# Fitting a nanobody to an HTH domain protein

A tyrosine sits amid charged side chains on a helical surface of the target, an HTH domain-containing protein from Fulvitalea axinellae. The structures and the effect of each change are inferred from computation, not measured.

Target: MNIVKYIERLEYMDSLIRRAATGTPESFAQKVGLSRSALMEYLKALKALGAPIEYDNYIKTYRYVKAGKMKLEFEFSEKDATVNEKKINEKMAVQ

Starting nanobody: EVQLVESGGGLVQAGGSLRLSCVASGITIEDEELAWYRQPPGNERDWVATIFKSFTSYADSVKGRFTVSRDNAKNTLYLQMNSLEPEDTATYYCWDDQKKIWGQGTLVTVSS

Predicted complex (target, then binder):
């Protein structure tokens, strides 16, 4: 529950930055439900993870300076999760 | 086509309450980034509230008085406005930030 809200906040932050729709630091903090200091900590962490975030003082917004987005998703095979027992047994028999 | 249609605006005395509705068609709102904005007479549109999945946020000027919500079964976004003040007088708009679509707006007038 709490982790879901943190993830959803990050997804919203990514969307705002990608669209250059954050506004000033104060406006951005309000939109994402953080204090200004907490916002700065989030931005620092995102930058450390490689997000190329800058504040554009000309248009008064944070934005990515390279095209891209944060991608947070699970990826699963279309195949059944059942492991190929033949391959596993062959490895064990070779031991 | 995608449409957002607001309703529920009207004239209300200071201290009163209203609930605005935004009915969506042509999209399913469940996972959309939705917001309420308002435009006071002669001014620019100001952000009021956002809802995205279970995340909600509010402008400081409305915190504690306004609540954004949605009913996924009715495909409808709501704004419950309590303790209304004359400065809340504005045309209120529903906004889908992913689709870049505004509703037509509903006028709220708060008299002293």
């Amino acid at each position: 529950m709490n982790i879901v809200k943190y993830i959803e906040r990050l997804e919203y932050m990514d969307s705002l930055i990608r669209r250059a729709a954050t506004g000033t630091p104060e406006s951005f903090a309000q939109k994402v439900g953080l204090s200004r200091s907490a916002l700065m900590e989030y931005l620092k962490a995102l930058k450390a993870l490689g997000a190329p975030i800058e504040y554009d003082n000309y248009i008064k917004t944070y934005r990515y300076v390279k095209a891209g987005k944060m991608k947070l998703e699970f990826e699963f095979s279309e195949k059944d999760a059942t492991v190929n027992e033949k391959k596993i047994n062959e490895k064990m028999a070779v031991q | 086509e995608v449409q957002l249609v607001e309703s529920g605006g009207g004239l209300v005395q200071a201290g009163g309450s209203l609930r605005l509705s935004c009915v969506a068609s042509g999209i399913t709102i469940e996972d959309e980034e939705l917001a309420w904005y308002r435009q006071p007479p002669g001014n620019e549109r100001d952000w009021v509230a956002t809802i995205f999945k279970s995340f909600t946020s509010y402008a400081d000027s409305v915190k504690g008085r306004f609540t954004v919500s949605r009913d996924n079964a009715k495909n409808t976004l709501y704004l419950q406005m309590n303790s209304l003040e004359p400065e809340d007088t504005a045309t209120y708009y529903c906004w889908d930030d992913q689709k870049k679509i505004w509703g037509q707006g509903t006028l709220v007038t708060v008299s002293s």

Numbering is sequential along each chain. That tyrosine, target Tyr12, meets binder Glu33 in CDR1 and Thr50 and Phe55 in CDR2. CDR2 also reaches target Glu8, Glu11 and Lys31, while CDR3 lies by target Arg19. Each mutant is built from the current lead, initially the starting nanobody.

## Mutant 1

Problem: What does changing tyrosine 58 to arginine and aspartate 97 to asparagine do to binding?

Solution: Nothing notable; predicted binding holds steady, and neither change is kept. Position 58 in CDR2 loses only a glancing contact with target Gln30. In CDR3, neutral Asn97 gives up the salt bridge to target Arg19 but still rests against it, which may soften the loss.

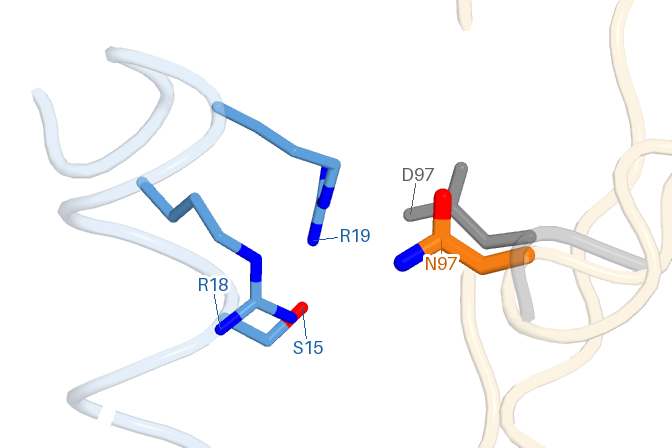
Aspartate 97 (gray) to asparagine (orange) near target Ser15, Arg18 and Arg19 (blue), with the old binder laid onto the new pose. The close-ups each come from a single predicted structure, whose polar contacts are dashed; the discussion ignores those that don't recur across predictions.

## Mutant 2

Problem: Should phenylalanine 55 to proline go into the affinity-maturation round?

Solution: No; it is predicted to undermine binding. Phe55 nestles against target Arg9, Tyr12 and Val32, and makes a backbone hydrogen bond with Glu8. The mutant cannot be placed reliably, but proline lacks both an aromatic ring and a backbone NH, so either interaction could suffer.

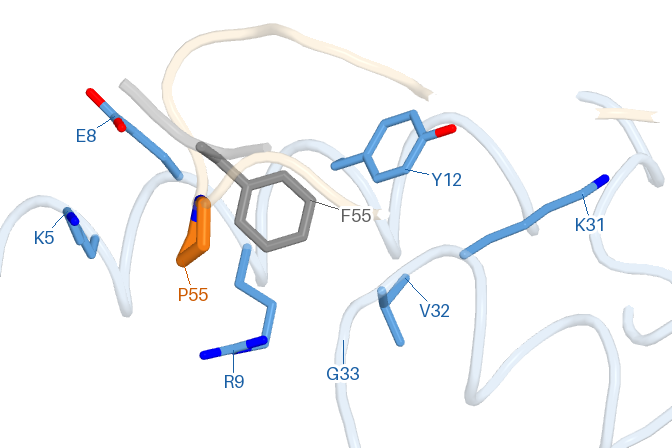
Phenylalanine 55 to proline, overlaid on the earlier pose near target Glu8, Arg9, Tyr12 and Val32.

## Mutant 3

Problem: True or false: compared with the current lead, phenylalanine 52 to isoleucine alters binding very little.

Solution: False; predicted binding deteriorates, and the lead stands. In CDR2, Phe52 lies against target Glu8 and Glu11. Isoleucine's contacts are uncertain, but a branched side chain may cover the glutamates' carbon stems less well than a flat ring.

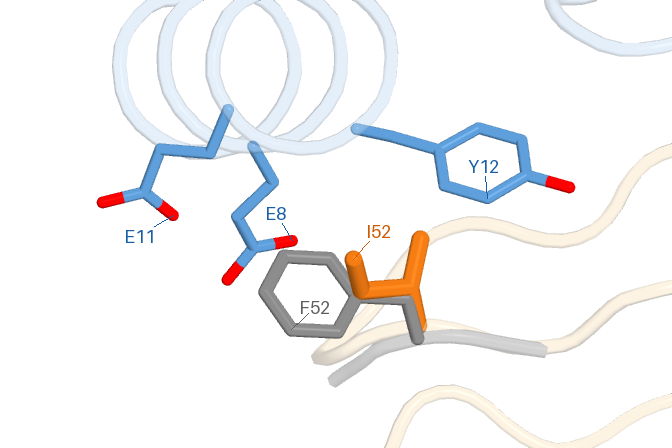
Phenylalanine 52 to isoleucine, overlaid on the earlier pose near target Glu8, Glu11 and Tyr12.

## Mutant 4

Problem: What happens when phenylalanine 52 to isoleucine is paired with lysine 100 to arginine?

Solution: Modelled binding weakens, and both changes are dropped. Lys100 in CDR3 sits near the like charge of target Arg19, and arginine keeps that charge. No dependable pose emerges, though isoleucine, already unfavorable alone, could account for the decline.

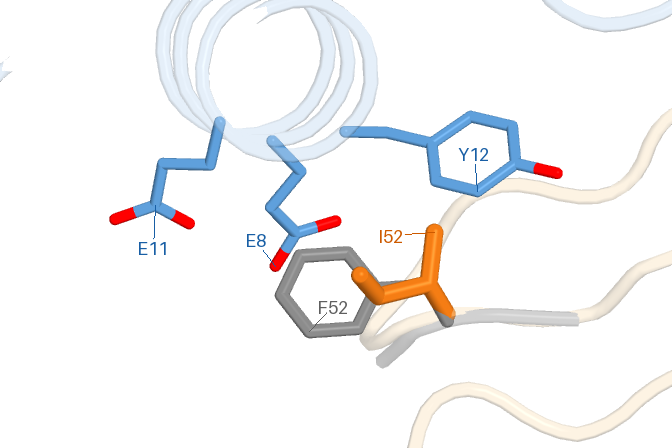
Phenylalanine 52 to isoleucine in the double mutant, overlaid on the earlier pose near target Glu8, Glu11 and Tyr12.

## Mutant 5

Problem: Does serine 54 to tyrosine belong in the affinity-maturation round?

Solution: No; it is expected to weaken binding. Ser54 in CDR2 holds target Glu8 through both backbone and side-chain hydrogen bonds. Tyrosine's placement is unclear, but its hydroxyl probably reaches too far out to replace serine's.

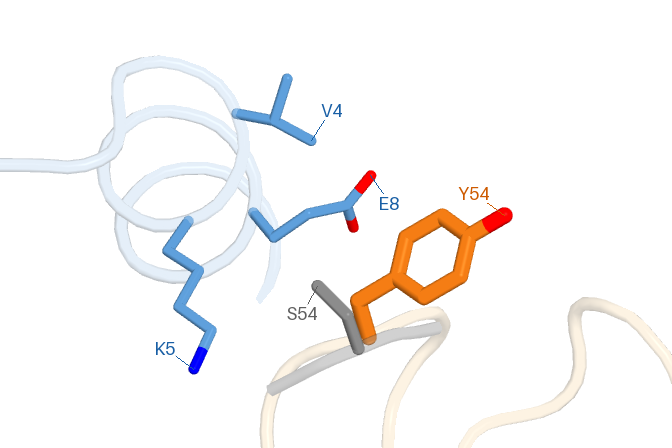
Serine 54 to tyrosine beside target Val4, Lys5 and Glu8.

## Mutant 6

Problem: True or false: lysine 99 to arginine makes little difference to binding.

Solution: False; predicted binding improves, and this mutant becomes the current lead. Neither side chain at this CDR3 position touches the target consistently, so the contacts do not explain the gain.

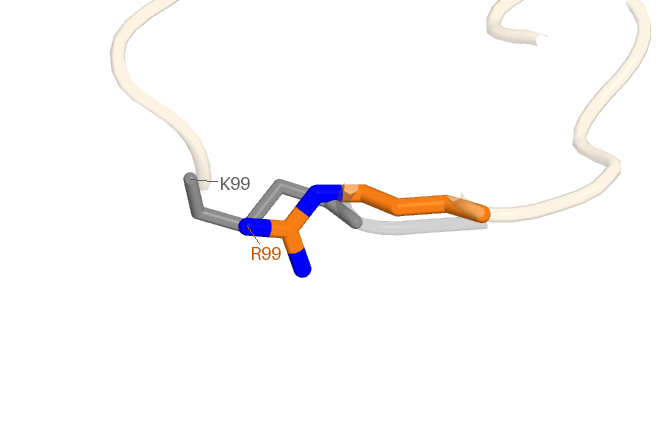
Lysine 99 to arginine, with no target residue close enough to be drawn.

## Mutant 7

Problem: What does changing glutamate 33 to tryptophan do to binding?

Solution: It greatly weakens predicted binding and is discarded. Glu33 leans on target Tyr12, hydrogen-bonds to Ser15 and forms a salt bridge with Arg19. The mutant has no trustworthy pose; the rigid double ring may be too bulky for this spot.

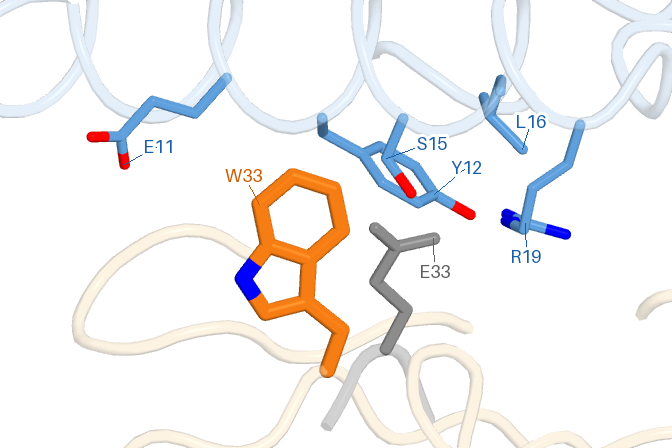
Glutamate 33 to tryptophan near target Tyr12, Ser15 and Arg19.

## Mutant 8

Problem: Should serine 54 to arginine be carried forward?

Solution: No; it seems to undermine binding in the prediction. A positive charge might look well matched to target Glu8, but no reliable arrangement appears. The long side chain likely cannot reproduce serine's close hydrogen bonding.

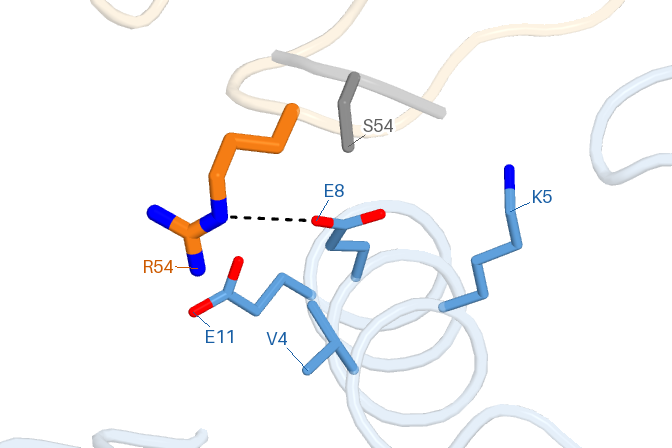
Serine 54 to arginine beside target Val4, Lys5, Glu8 and Glu11.

## Mutant 9

Problem: True or false: together, glutamate 32 to arginine and phenylalanine 52 to tyrosine alter binding very little.

Solution: True, as modelled, so the lead stays. Position 32 in CDR1 makes no lasting contact either way. Tyr52 stays against target Glu8 and Glu11 and adds a hydrogen bond to Glu11. However, the ring's contact with target Tyr12 in the current lead disappears, as does binder Asp97's backbone hydrogen bond with target Arg19. Gains and losses may cancel.

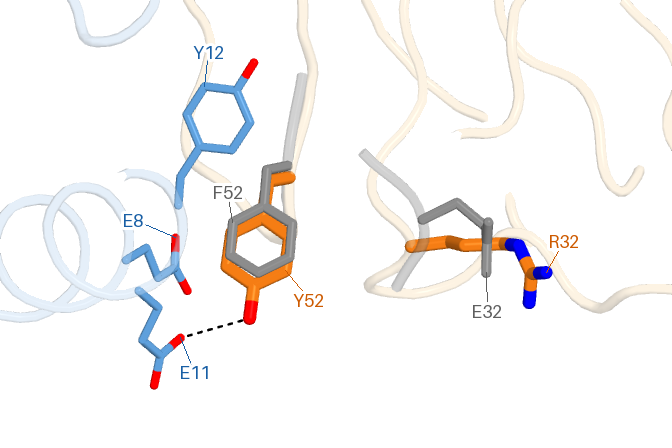
Phenylalanine 52 to tyrosine and glutamate 32 to arginine, with target Glu8, Glu11 and Tyr12.

## Mutant 10

Problem: How does aspartate 97 to arginine affect binding?

Solution: It weakens computed binding, so aspartate stays. Asp97 engages target Arg19 through a salt bridge and a backbone hydrogen bond. The new contacts are unresolved, but a longer, positive side chain plausibly crowds or repels Arg19.

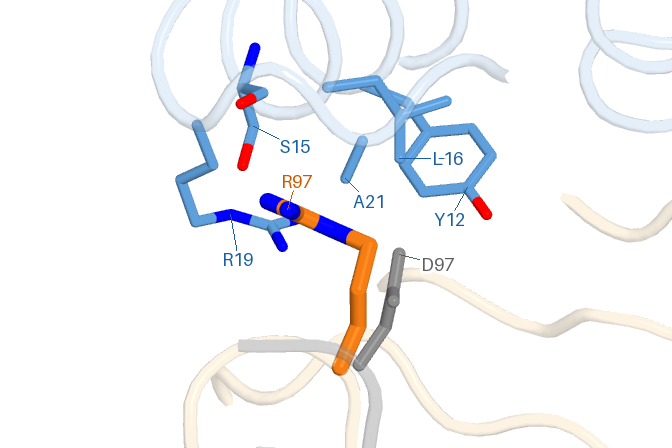
Aspartate 97 to arginine, overlaid on the earlier pose near target Ser15, Leu16 and Arg19.

## Mutant 11

Problem: Should serine 54 to valine go into the affinity-maturation round?

Solution: No; predicted binding falls, and the pose is uncertain. Valine is compact but has no hydroxyl to offer target Glu8. Taken with tyrosine and arginine, it suggests that this position needs both small size and a hydrogen-bond donor.

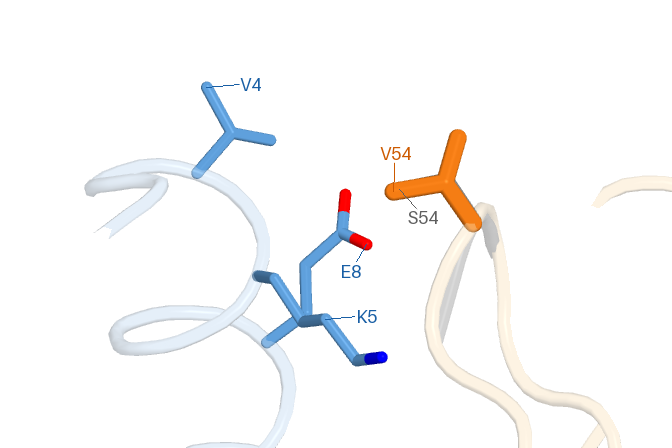
Serine 54 to valine beside target Val4, Lys5 and Glu8.

## Mutant 12

Problem: True or false: compared with the current lead, serine 57 to isoleucine leaves binding much the same.

Solution: False; modelled binding deteriorates sharply, and serine remains. Ser57 in CDR2 hydrogen-bonds to the backbone of target Lys31. Isoleucine's side chain cannot do so and may obstruct that close approach, although its position is unsettled.

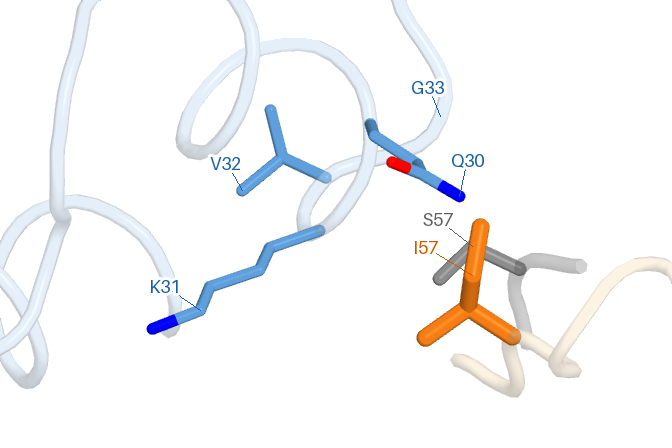
Serine 57 to isoleucine near target Gln30, Lys31, Val32 and Gly33.

## Mutant 13

Problem: What does changing threonine 50 to serine do to binding?

Solution: Nothing notable is predicted, and the lead keeps threonine. Thr50 presses against target Tyr12, whereas serine, one methyl group smaller, only grazes it. That methyl appears to contribute little.

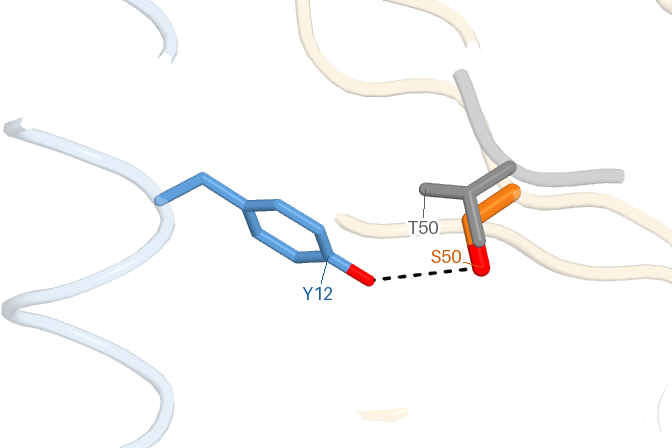
Threonine 50 to serine beside target Tyr12.

## Mutant 14

Problem: Is lysine 53 to asparagine worth carrying into affinity maturation?

Solution: No; it is expected to reduce binding. Lys53 in CDR2 runs along target Glu8 and forms a salt bridge with Glu11. The mutant's pose is doubtful, but short, neutral asparagine probably lacks the reach and charge that suit this acidic patch.

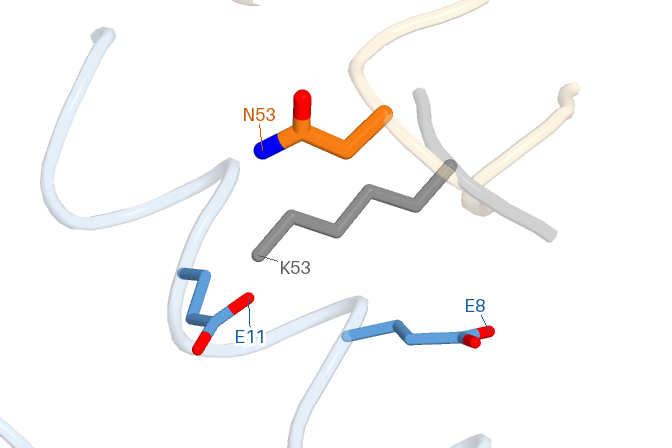
Lysine 53 to asparagine near target Glu8 and Glu11.

## Mutant 15

Problem: True or false: glutamate 33 to methionine has little effect on binding.

Solution: False; predicted binding improves greatly, making this the current lead. Met33 lies against target Tyr12 and Ser15, giving up glutamate's hydrogen bond and salt bridge. Binder Lys100 also no longer sits near the like charge of target Arg19. A flexible, nonpolar chain may fit beside the tyrosine better than either charged glutamate or bulky tryptophan.

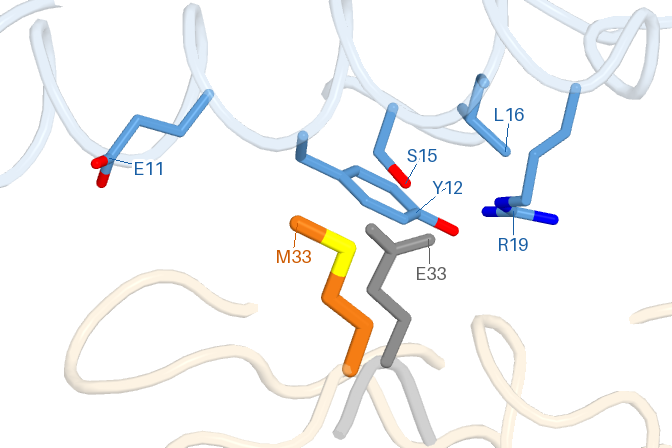
Glutamate 33 to methionine near target Tyr12, Ser15 and Arg19.

## Mutant 16

Problem: What do phenylalanine 52 to tyrosine and lysine 100 to glycine together do to binding?

Solution: They strengthen predicted binding, and both enter the current lead. Tyr52 keeps the ring against target Glu8 and Glu11 and adds a hydrogen bond to Glu11, while binder Ser54 gains contact with target Lys5. Position 100 has no stable contact before or after. Neither change is tested alone, and tyrosine brought no net gain in mutant 9, so the credit cannot be assigned.

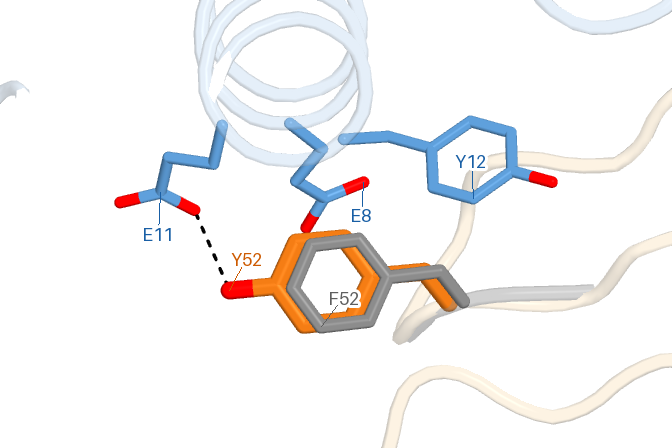
Phenylalanine 52 to tyrosine beside target Glu8, Glu11 and Tyr12.

## Mutant 17

Problem: Should aspartate 97 to tyrosine go into the affinity-maturation round?

Solution: No; it is predicted to undermine binding severely. Tyr97 touches target Tyr12, Leu16 and Arg19, hydrogen-bonds to Tyr12 and retains the backbone bond with Arg19. Yet aspartate's salt bridge to Arg19 and hydrogen bond to target Ser15 vanish, and binder Ser54 loses touch with target Lys5. The added packing apparently cannot repay those losses.

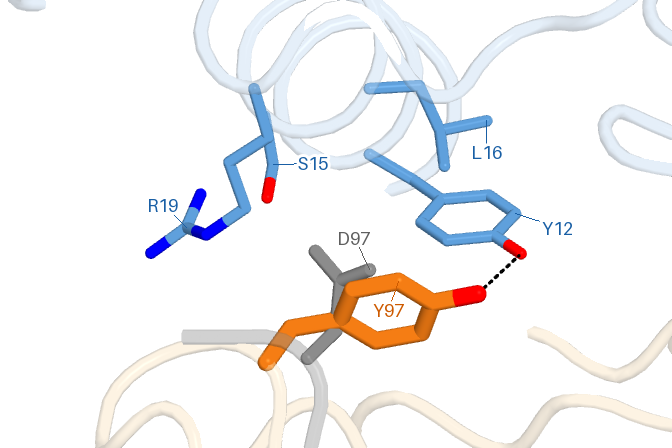
Aspartate 97 to tyrosine among target Tyr12, Ser15, Leu16 and Arg19.

## Mutant 18

Problem: True or false: compared with the current lead, tyrosine 52 to arginine alters binding very little.

Solution: False; computed binding drops steeply, and tyrosine stays. Arg52 forms a salt bridge with target Glu11 but loses the ring's packing against Glu8 and Glu11. Binder Met33 and Ser54 also lose their packing against target Ser15 and Lys5, respectively, and binder Asp97 its backbone bond with target Arg19. The ring may help seat the whole interface.

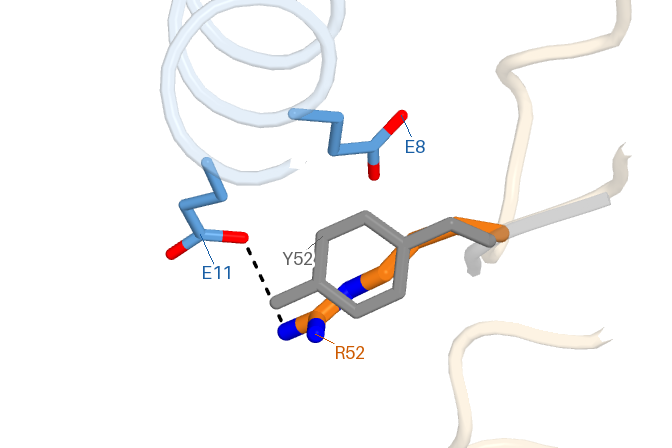
Tyrosine 52 to arginine beside target Glu8 and Glu11.

## What the target wants

The best design is mutant 16, which combines glutamate 33 to methionine, phenylalanine 52 to tyrosine, lysine 99 to arginine and lysine 100 to glycine. Its predicted binding is far better than the starting nanobody's, with moderate confidence in the modelled interface.

Final nanobody: EVQLVESGGGLVQAGGSLRLSCVASGITIEDEMLAWYRQPPGNERDWVATIYKSFTSYADSVKGRFTVSRDNAKNTLYLQMNSLEPEDTATYYCWDDQRGIWGQGTLVTVSS

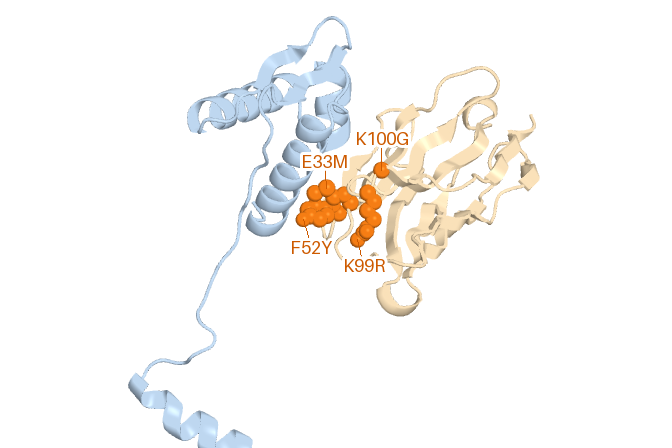
The final complex, with the target pale blue, the binder pale orange and the changed side chains as orange spheres.

The predictions favor flexible, nonpolar methionine at binder position 33 and phenylalanine at 55, both against target Tyr12. Facing target Glu8 and Glu11, they favor an aromatic ring at 52, lysine at 53 and a small hydrogen-bonding serine at 54. Another serine at 57 suits the backbone of target Lys31. Beside target Arg19, position 97 does best with a short polar side chain: aspartate, or possibly asparagine. Arginine at 99 helps for reasons the contacts leave open.

The predictions disfavor bulky replacements at 33, 54, 57 and 97, valine at 54, asparagine at 53, proline at 55, and giving up the ring at 52, even in exchange for a salt bridge.